# Fitting a nanobody to the helical face of YecM

A patch of leucines and alanines edged by acidic side chains poses a mixed problem: a binder must cover the greasy surface without stranding the charges away from water. Protein YecM from Escherichia coli presents such a site, built mostly from helices and adjoining strands. Every structure and outcome here is computed, so each is a plausible prediction that no experiment has checked.

The target sequence is: MANWQSIDELQDIASDLPRFIHALDELSRRLGLNITPLTADHISLRCHQNATAERWRRGFEQCGELLSENMINGRPICLFKLHEPVQVAHWQFSIVELPWPGEKRYPHEGWEHIEIVLPGDPETLNARALALLSDEGLSLPGISVKTSSPKGEHERLPNPTLAVTDGKTTIKFHPWSIEEIVASEQSA

The starting nanobody is: QLQLVESGGGLVQAGGSMRLSCAASGTISDMLVGWHRQAPGKQRELVAKILESVTVYDDSVKGRFTISRDNTKNTVYLQMNSLKVEDTAVYYCAAHDVFKSGSPYWGQGTQVTVSS

In silico complex, binder last:
């Protein structure tokens, strides 16, 4: 299996990775977030055109396997497990999330966020995530926080998500790993 | 415009206890509310904060201070036990609606003086 960075269809996101790593490090520092003890389970892309998503899908199929494809808010979201992981700081991401473009237009095409797992009661996720962030960071201009509680047609676990962003780079927190979500859907 | 009023400060002997109150002019139940303190010549520092049921304490006050809230009164409390001279500071309440753009709301502060 080829490394994802050698795949022709993925060269733009291979070239984008150093930018994302630096942006993520800067966002973490501004938020007072110590990422060293934290577990992150997947990394996600944004694109502006369906054709870009289709090209990236073809690329990931050459260096990994499609784990799932779900329609969320009227667009596909694919999960791929890569043969060789994406290295970001001390994390290795074997799972890449590829959403097709929706109504929201992100300012940058490429790597956009990571998702950190905070195990525990889903009802306290937002508070547990915010407790990790400095008050100074949360007050900075350009920093915003959003929550969601998406529930797919087949999802069995409440999976609230807190997202903190500087507008181009986002860190998300959720209570369940992707493996736990997939397992819960299979056990029904 | 949300207003915060701290009360309960004053003079106390070391080893004593004191309870601070932060009364809000409106609903703060969904906000991140914290107590901060500033000693003379030092920067303002976080003492404790609360959001919903989750609390965070500075290491210097763990086990001695307790933050709590009463949402029916729009009030957040700081119970301070086993007070030390080093706890002497002006104590400020802050409330931040982290889901909206903007800065936190701050109170005017209340003086706590711990005498030996």
């Amino acid at each position: 299996m080829a490394n994802w960075q050698s795949i022709d269809e993925l060269q733009d996101i291979a070239s984008d990775l150093p930018r994302f790593i630096h942006a993520l490090d800067e966002l973490s520092r501004r938020l007072g977030l110590n990422i060293t003890p934290l577990t992150a389970d997947h990394i996600s892309l944004r694109c502006h055109q369906n054709a870009t998503a289709e090209r990236w899908r073809r690329g990931f199929e050459q260096c990994g396997e499609l784990l799932s494809e779900n329609m969320i808010n009227g667009r596909p979201i694919c999960l791929f497990k890569l043969h060789e992981p994406v290295q970001v700081a001390h994390w290795q991401f074997s799972i890449v999330e590829l959403p097709w473009p929706g109504e929201k237009r992100y300012p940058h095409e490429g790597w956009e966020h990571i998702e950190i797992v905070l195990p525990g009661d889903p009802e306290t996720l937002n508070a547990r995530a915010l407790a990790l962030l400095s008050d100074e960071g949360l007050s900075l201009p350009g920093i915003s926080v959003k929550t969601s509680s998406p529930k797919g047609e087949h999802e069995r676990l409440p999976n609230p998500t807190l997202a903190v962003t500087d507008g181009k780079t986002t860190i998300k927190f959720h209570p369940w790993s992707i493996e736990e979500i997939v397992a819960s859907e299979q056990s029904a | 415009q949300l207003q915060l009023v701290e009360s309960g400060g004053g003079l106390v002997q070391a080893g004593g206890s004191m309870r601070l109150s932060c009364a809000a002019s409106g609903t703060i139940s969904d906000m991140l509310v914290g107590w901060h303190r500033q000693a003379p010549g030092k920067q303002r520092e976080l003492v404790a904060k609360i959001l919903e049921s989750v609390t965070v304490y500075d290491d210097s006050v763990k086990g001695r201070f307790t933050i709590s809230r009463d949402n029916t009164k729009n009030t957040v409390y700081l119970q301070m036990n086993s007070l030390k001279v080093e706890d002497t500071a002006v104590y400020y309440c802050a409330a931040h609606d982290v889901f909206k753009s903007g800065s936190p709301y701050w109170g005017q502060g209340t003086q706590v003086t711990v005498s030996s």

Residues are numbered sequentially along each chain, not by an antibody scheme. Each trial alters the incumbent, the best nanobody so far, and is compared with it.

## CDR2 and CDR3 around the acidic edge

What does K49N do in the binder's CDR2? It brings a large predicted loss. K49 forms a salt bridge with target D135 and a hydrogen bond to the backbone of target L133. With the shorter, neutral asparagine, the nanobody cannot be placed reliably.

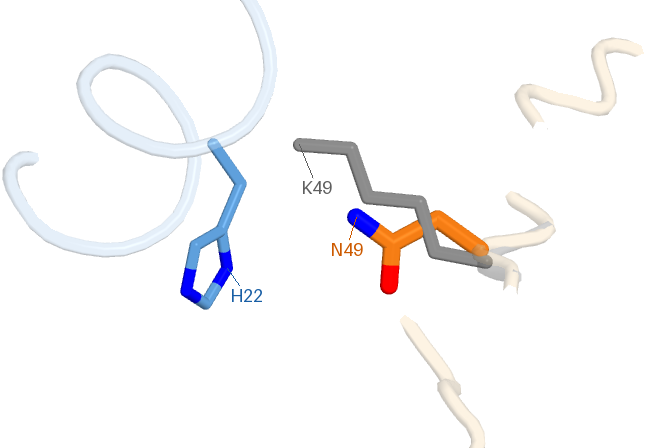
K49N near target H22, with the old binder overlaid on the new pose, the old side chain gray, the new one orange and the target blue. These views use one predicted model apiece and draw its polar contacts as dashes; only those that persist from model to model count as bonds in the text.

What happens when E52Y in CDR2 accompanies H96L and P104L in CDR3? Predicted binding is improved, and all three enter the incumbent. L96 keeps the histidine's contacts with target L138 and S139 and adds D135. L104 rests against target D135 and E136, whereas proline only grazed S139. Y52 makes no lasting contact. The leucines look like the contributors, but this trial cannot separate the three substitutions.

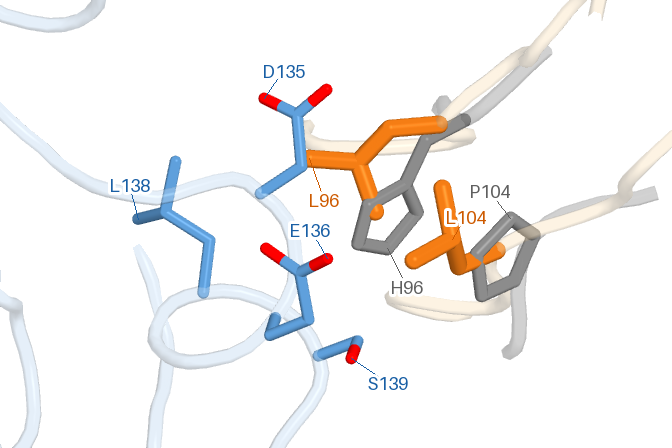
H96L and P104L beside target D135, E136, L138 and S139.

How does Y52D fare? It is superior by the score and is carried forward. Neither tyrosine nor aspartate holds a contact with YecM, so the contacts do not explain the gain.

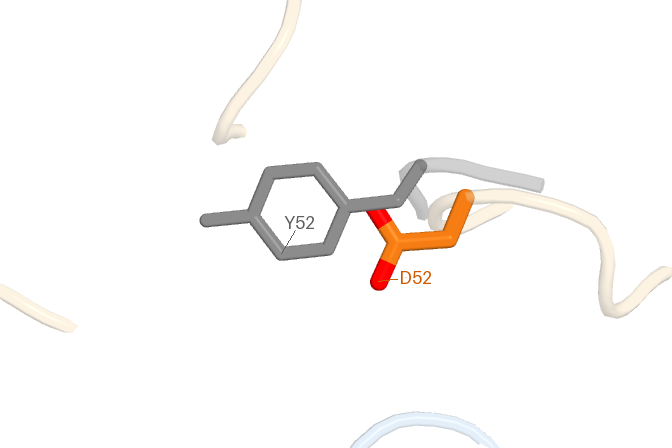
Y52D, with no target residue close enough to draw.

## CDR3 across the helices and strands

What follows from V98Y? The modelled interface deteriorates. Valine nestles among target L130, L138 and V145, while tyrosine keeps only L130. The binder's neighbouring L96 and F99 also lose contacts, suggesting that the ring unseats part of the loop.

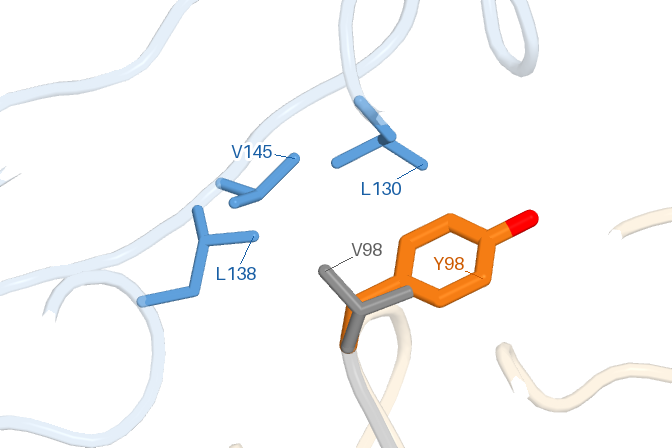
V98Y among target L130, L138 and V145.

Farther along CDR3, what does L104Y do? Predicted binding is reduced. Leucine lies against target D135, E136 and S139, while tyrosine gives up E136 and gains a hydrogen bond to D135. However, the binder's framework H36 loses its own hydrogen bond to D135, and binder K49 loses one to the backbone of target L130. The new bond may cost more than it returns.

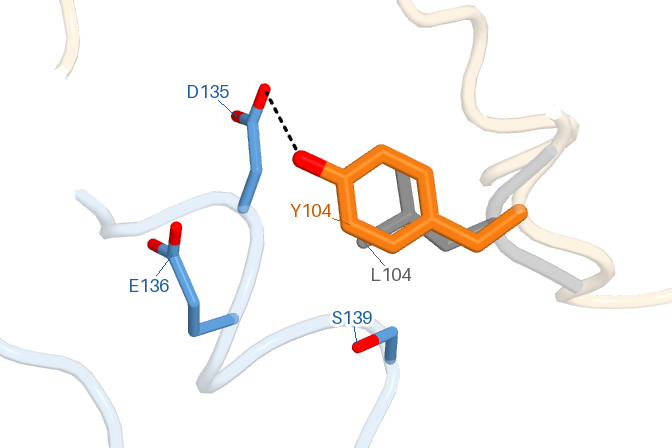
L104Y beside target D135, E136 and S139.

How does V98F compare? It is far inferior by the score. Valine's fit among target L130, L138 and V145 gives way to a complex with no dependable arrangement. Since phenylalanine and tyrosine both lose here, ring bulk is a likelier problem than tyrosine's hydroxyl.

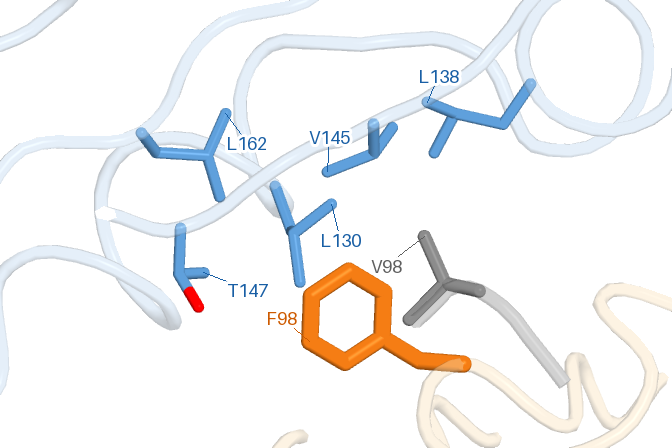
V98F with target L130, L138, V145, T147 and L162.

What comes of adding a hydroxyl next door, with F99Y? Predicted binding is essentially unchanged, and F99 stays. Both rings cover target L130, V145 and T147, which suggests that their shared aromatic surface does the work.

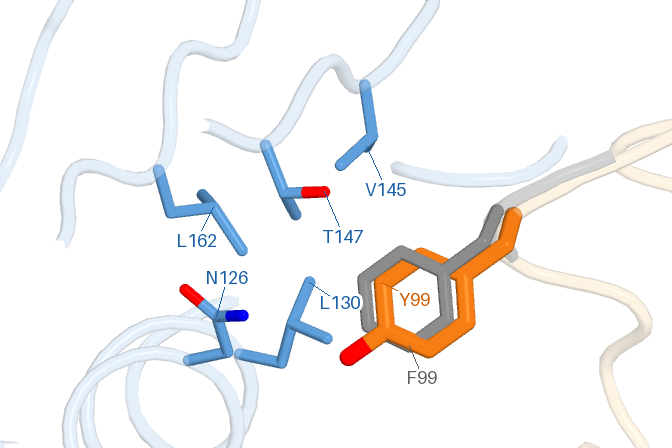
F99Y with target N126, L130, V145, T147 and L162.

## CDR1 and CDR3 around the target's leucines

What is the effect of L32M in CDR1? It gives a slight predicted gain and joins the incumbent. Leucine only brushes target L130, D135 and L138, whereas methionine settles against L130, perhaps helped by its flexible, unbranched chain. Binder V54 also picks up target R128.

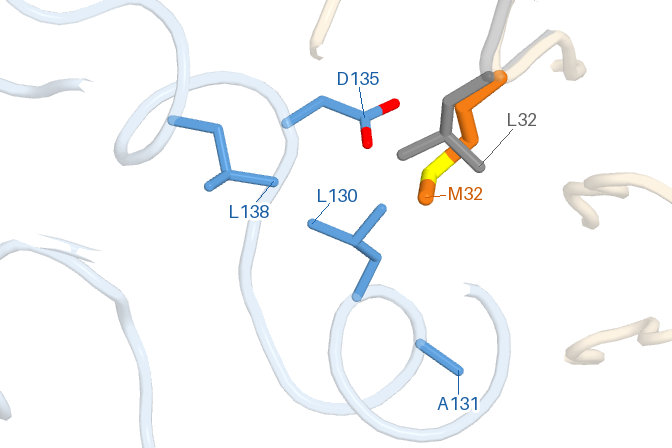
L32M near target L130, A131, D135 and L138.

How does K100R in CDR3 turn out? The modelled interface is about as good as before, so lysine remains. Both side chains are positive, and neither engages YecM consistently. Binder V98 and F99 lose touch with target V145, at no evident cost.

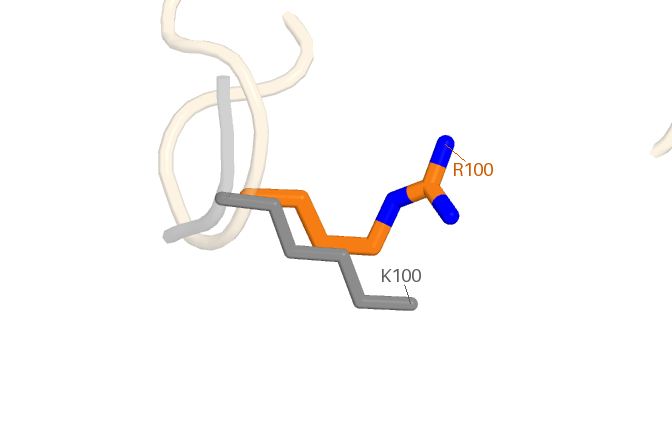
K100R, with no target residue near enough to show.

What does L96Y bring? The result is a large predicted loss. Leucine touches target D135 and L138, but tyrosine retains only L138. Binder H36 loses its hydrogen bond to D135, and binder V98 parts from target L130 and V145. A new salt bridge from binder R44 to target E136 does not compensate. The large ring probably shifts how the nanobody sits.

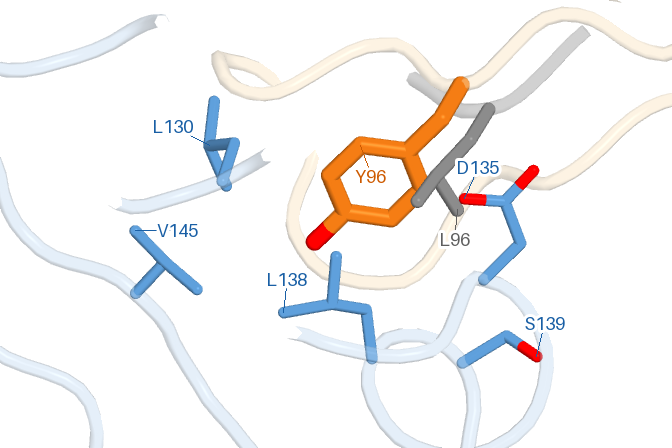
L96Y with target L130, D135, L138, S139 and V145.

How does V98Y behave now that the binder carries M32? It is again inferior by the score. Tyrosine keeps target L130 but drops valine's contacts with L138 and V145, so the substitution in CDR1 apparently makes no room for it.

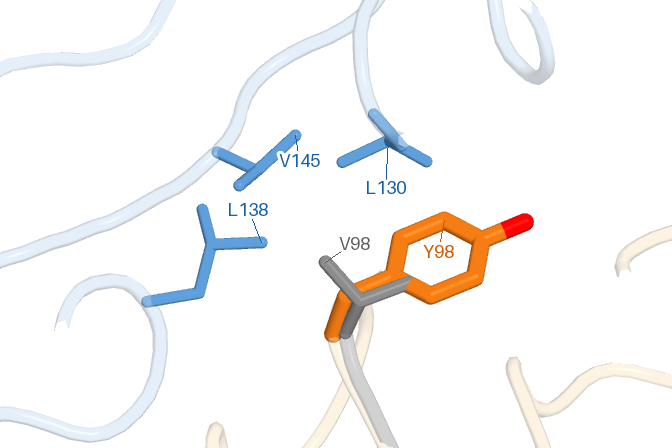
V98Y beside target L130, L138 and V145.

## CDR2 by the target's loop, CDR3 by its strands

What happens with K49M? Predicted binding is sharply reduced. The incumbent's lysine lies against target A131 while bonding to the L133 backbone and D135. Methionine is similar in length but has no charge or hydrogen-bond donor in its side chain, and no trustworthy pose emerges.

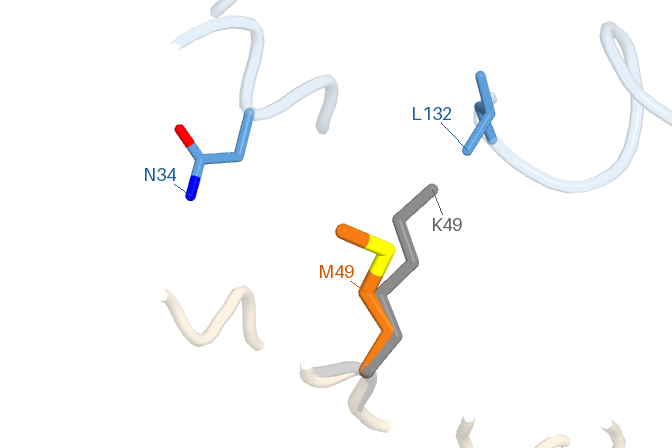
K49M near target N34 and L132, with the old binder overlaid on the new pose.

And with K49L? The modelled interface deteriorates severely. The nanobody adopts a different pose, in which leucine meets target H22 instead of A131, L133 and D135. Lysine's polar bonds may therefore help decide where the binder lands.

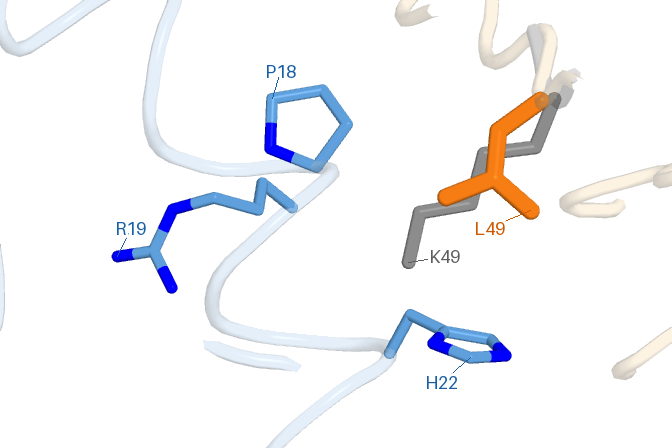
K49L near target P18, R19 and H22, with the old binder superimposed on the new pose.

Where does K49I rank? It is far inferior by the score, and its placement is uncertain. Isoleucine offers only branched hydrocarbon where lysine paired with the target's D135 carboxylate and L133 backbone.

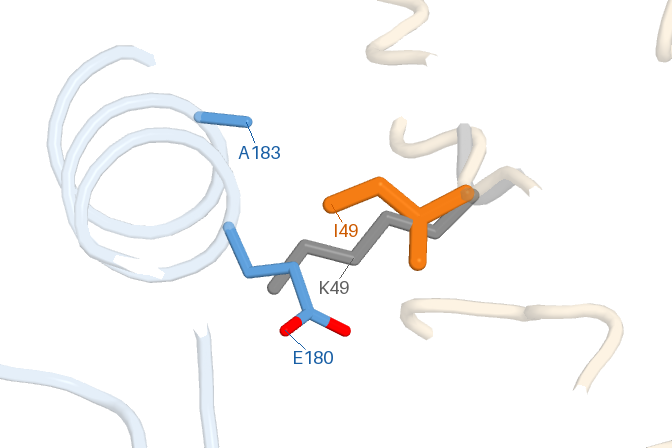
K49I near target E180 and A183, with the old binder laid over the new pose.

What does F99Y do alongside M32? Predicted binding again holds about level, and phenylalanine is kept. Tyrosine retains target L130 and T147 while trading V145 for N126, apparently an even exchange.

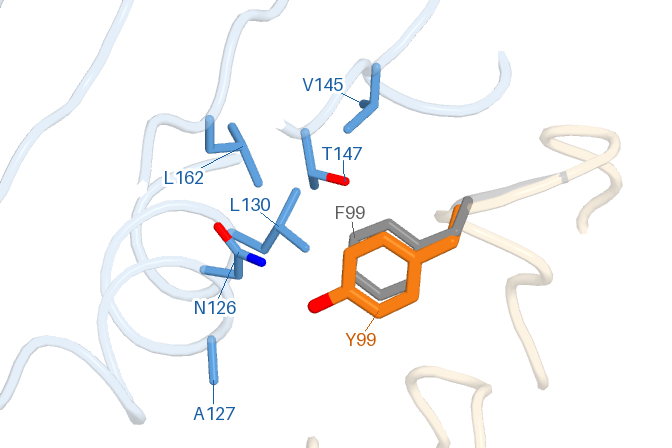
F99Y with target N126, A127, L130, V145, T147 and L162.

How does K49W fare? It causes a large predicted loss, with no well-defined complex. Tryptophan can donate a hydrogen bond, but its bulky, neutral ring cannot reproduce lysine's salt bridge to target D135.

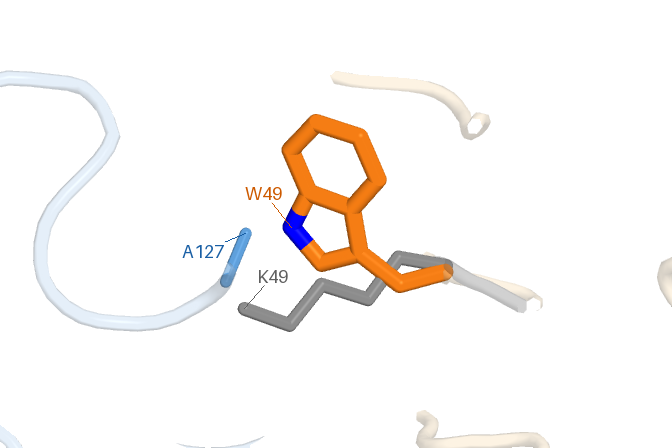
K49W near target A127, with the old binder overlaid on the new pose.

## The CDR1 contact and the base of CDR3

What does removing a side chain with M32G do? Predicted binding is roughly unchanged, and M32 stays. Glycine gives up methionine's contact with target L130 without a clear penalty, so that contact alone is a doubtful explanation for methionine's slight edge over leucine.

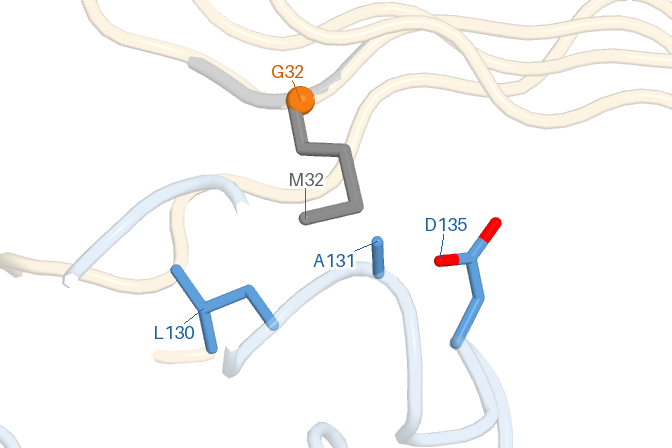
M32G near target L130, A131 and D135.

What results from L104Q? The modelled interface deteriorates, so leucine is retained. Where leucine covers target D135, E136 and S139, glutamine only skims D135 and S139. As with tyrosine here, the hydrogen bond between binder H36 and target D135 disappears, hinting that leucine helps hold this region in place.

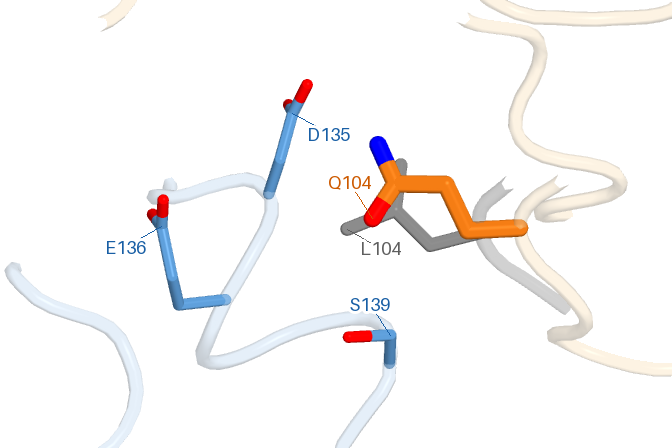
L104Q beside target D135, E136 and S139.

## What this face of YecM asks of a binder

The best design overall differs from the start by L32M, E52D, H96L and P104L. It is far superior to the start by the score, and its interface is predicted with confidence.

Its sequence is: QLQLVESGGGLVQAGGSMRLSCAASGTISDMMVGWHRQAPGKQRELVAKILDSVTVYDDSVKGRFTISRDNTKNTVYLQMNSLKVEDTAVYYCAALDVFKSGSLYWGQGTQVTVSS

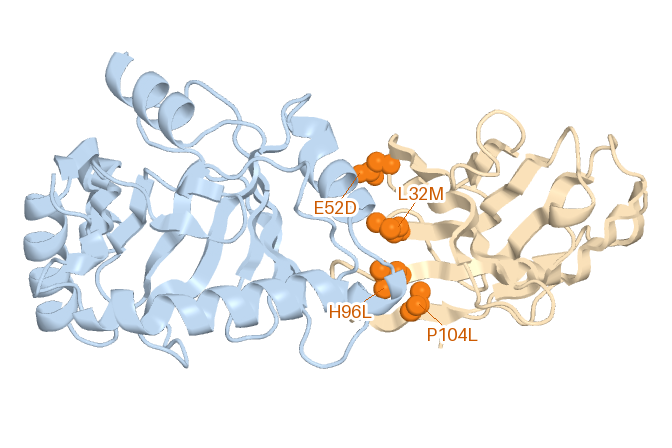
The whole final complex, with YecM pale blue, the nanobody pale orange and side chains that differ from the start as orange spheres.

The predictions favor a charged anchor supported by well-fitted hydrophobic side chains. The anchor is binder K49, which bonds to target D135 and the L133 backbone, while binder H36 adds a hydrogen bond to D135. Every uncharged replacement tried at 49 brings a large predicted loss. Nearby, binder L51, V54 and V56 cover the helix around target A127 and A131.

In CDR3, the predictions favor aliphatic side chains at 96, 98 and 104: leucine against target L138, a compact valine among target L130, L138 and V145, and leucine along the acidic edge. Binder position 99 accepts either phenylalanine or tyrosine over the strands. Positions 32 and 100 are tolerant of the changes tried, and aspartate is preferred to tyrosine at 52 for reasons the contacts do not reveal.

The predictions argue against removing the charge at 49, placing tyrosine at 96 or an aromatic ring at 98, and swapping L104 for tyrosine or glutamine. A new hydrogen bond or salt bridge appears to be a poor bargain when it disturbs the existing network around target D135.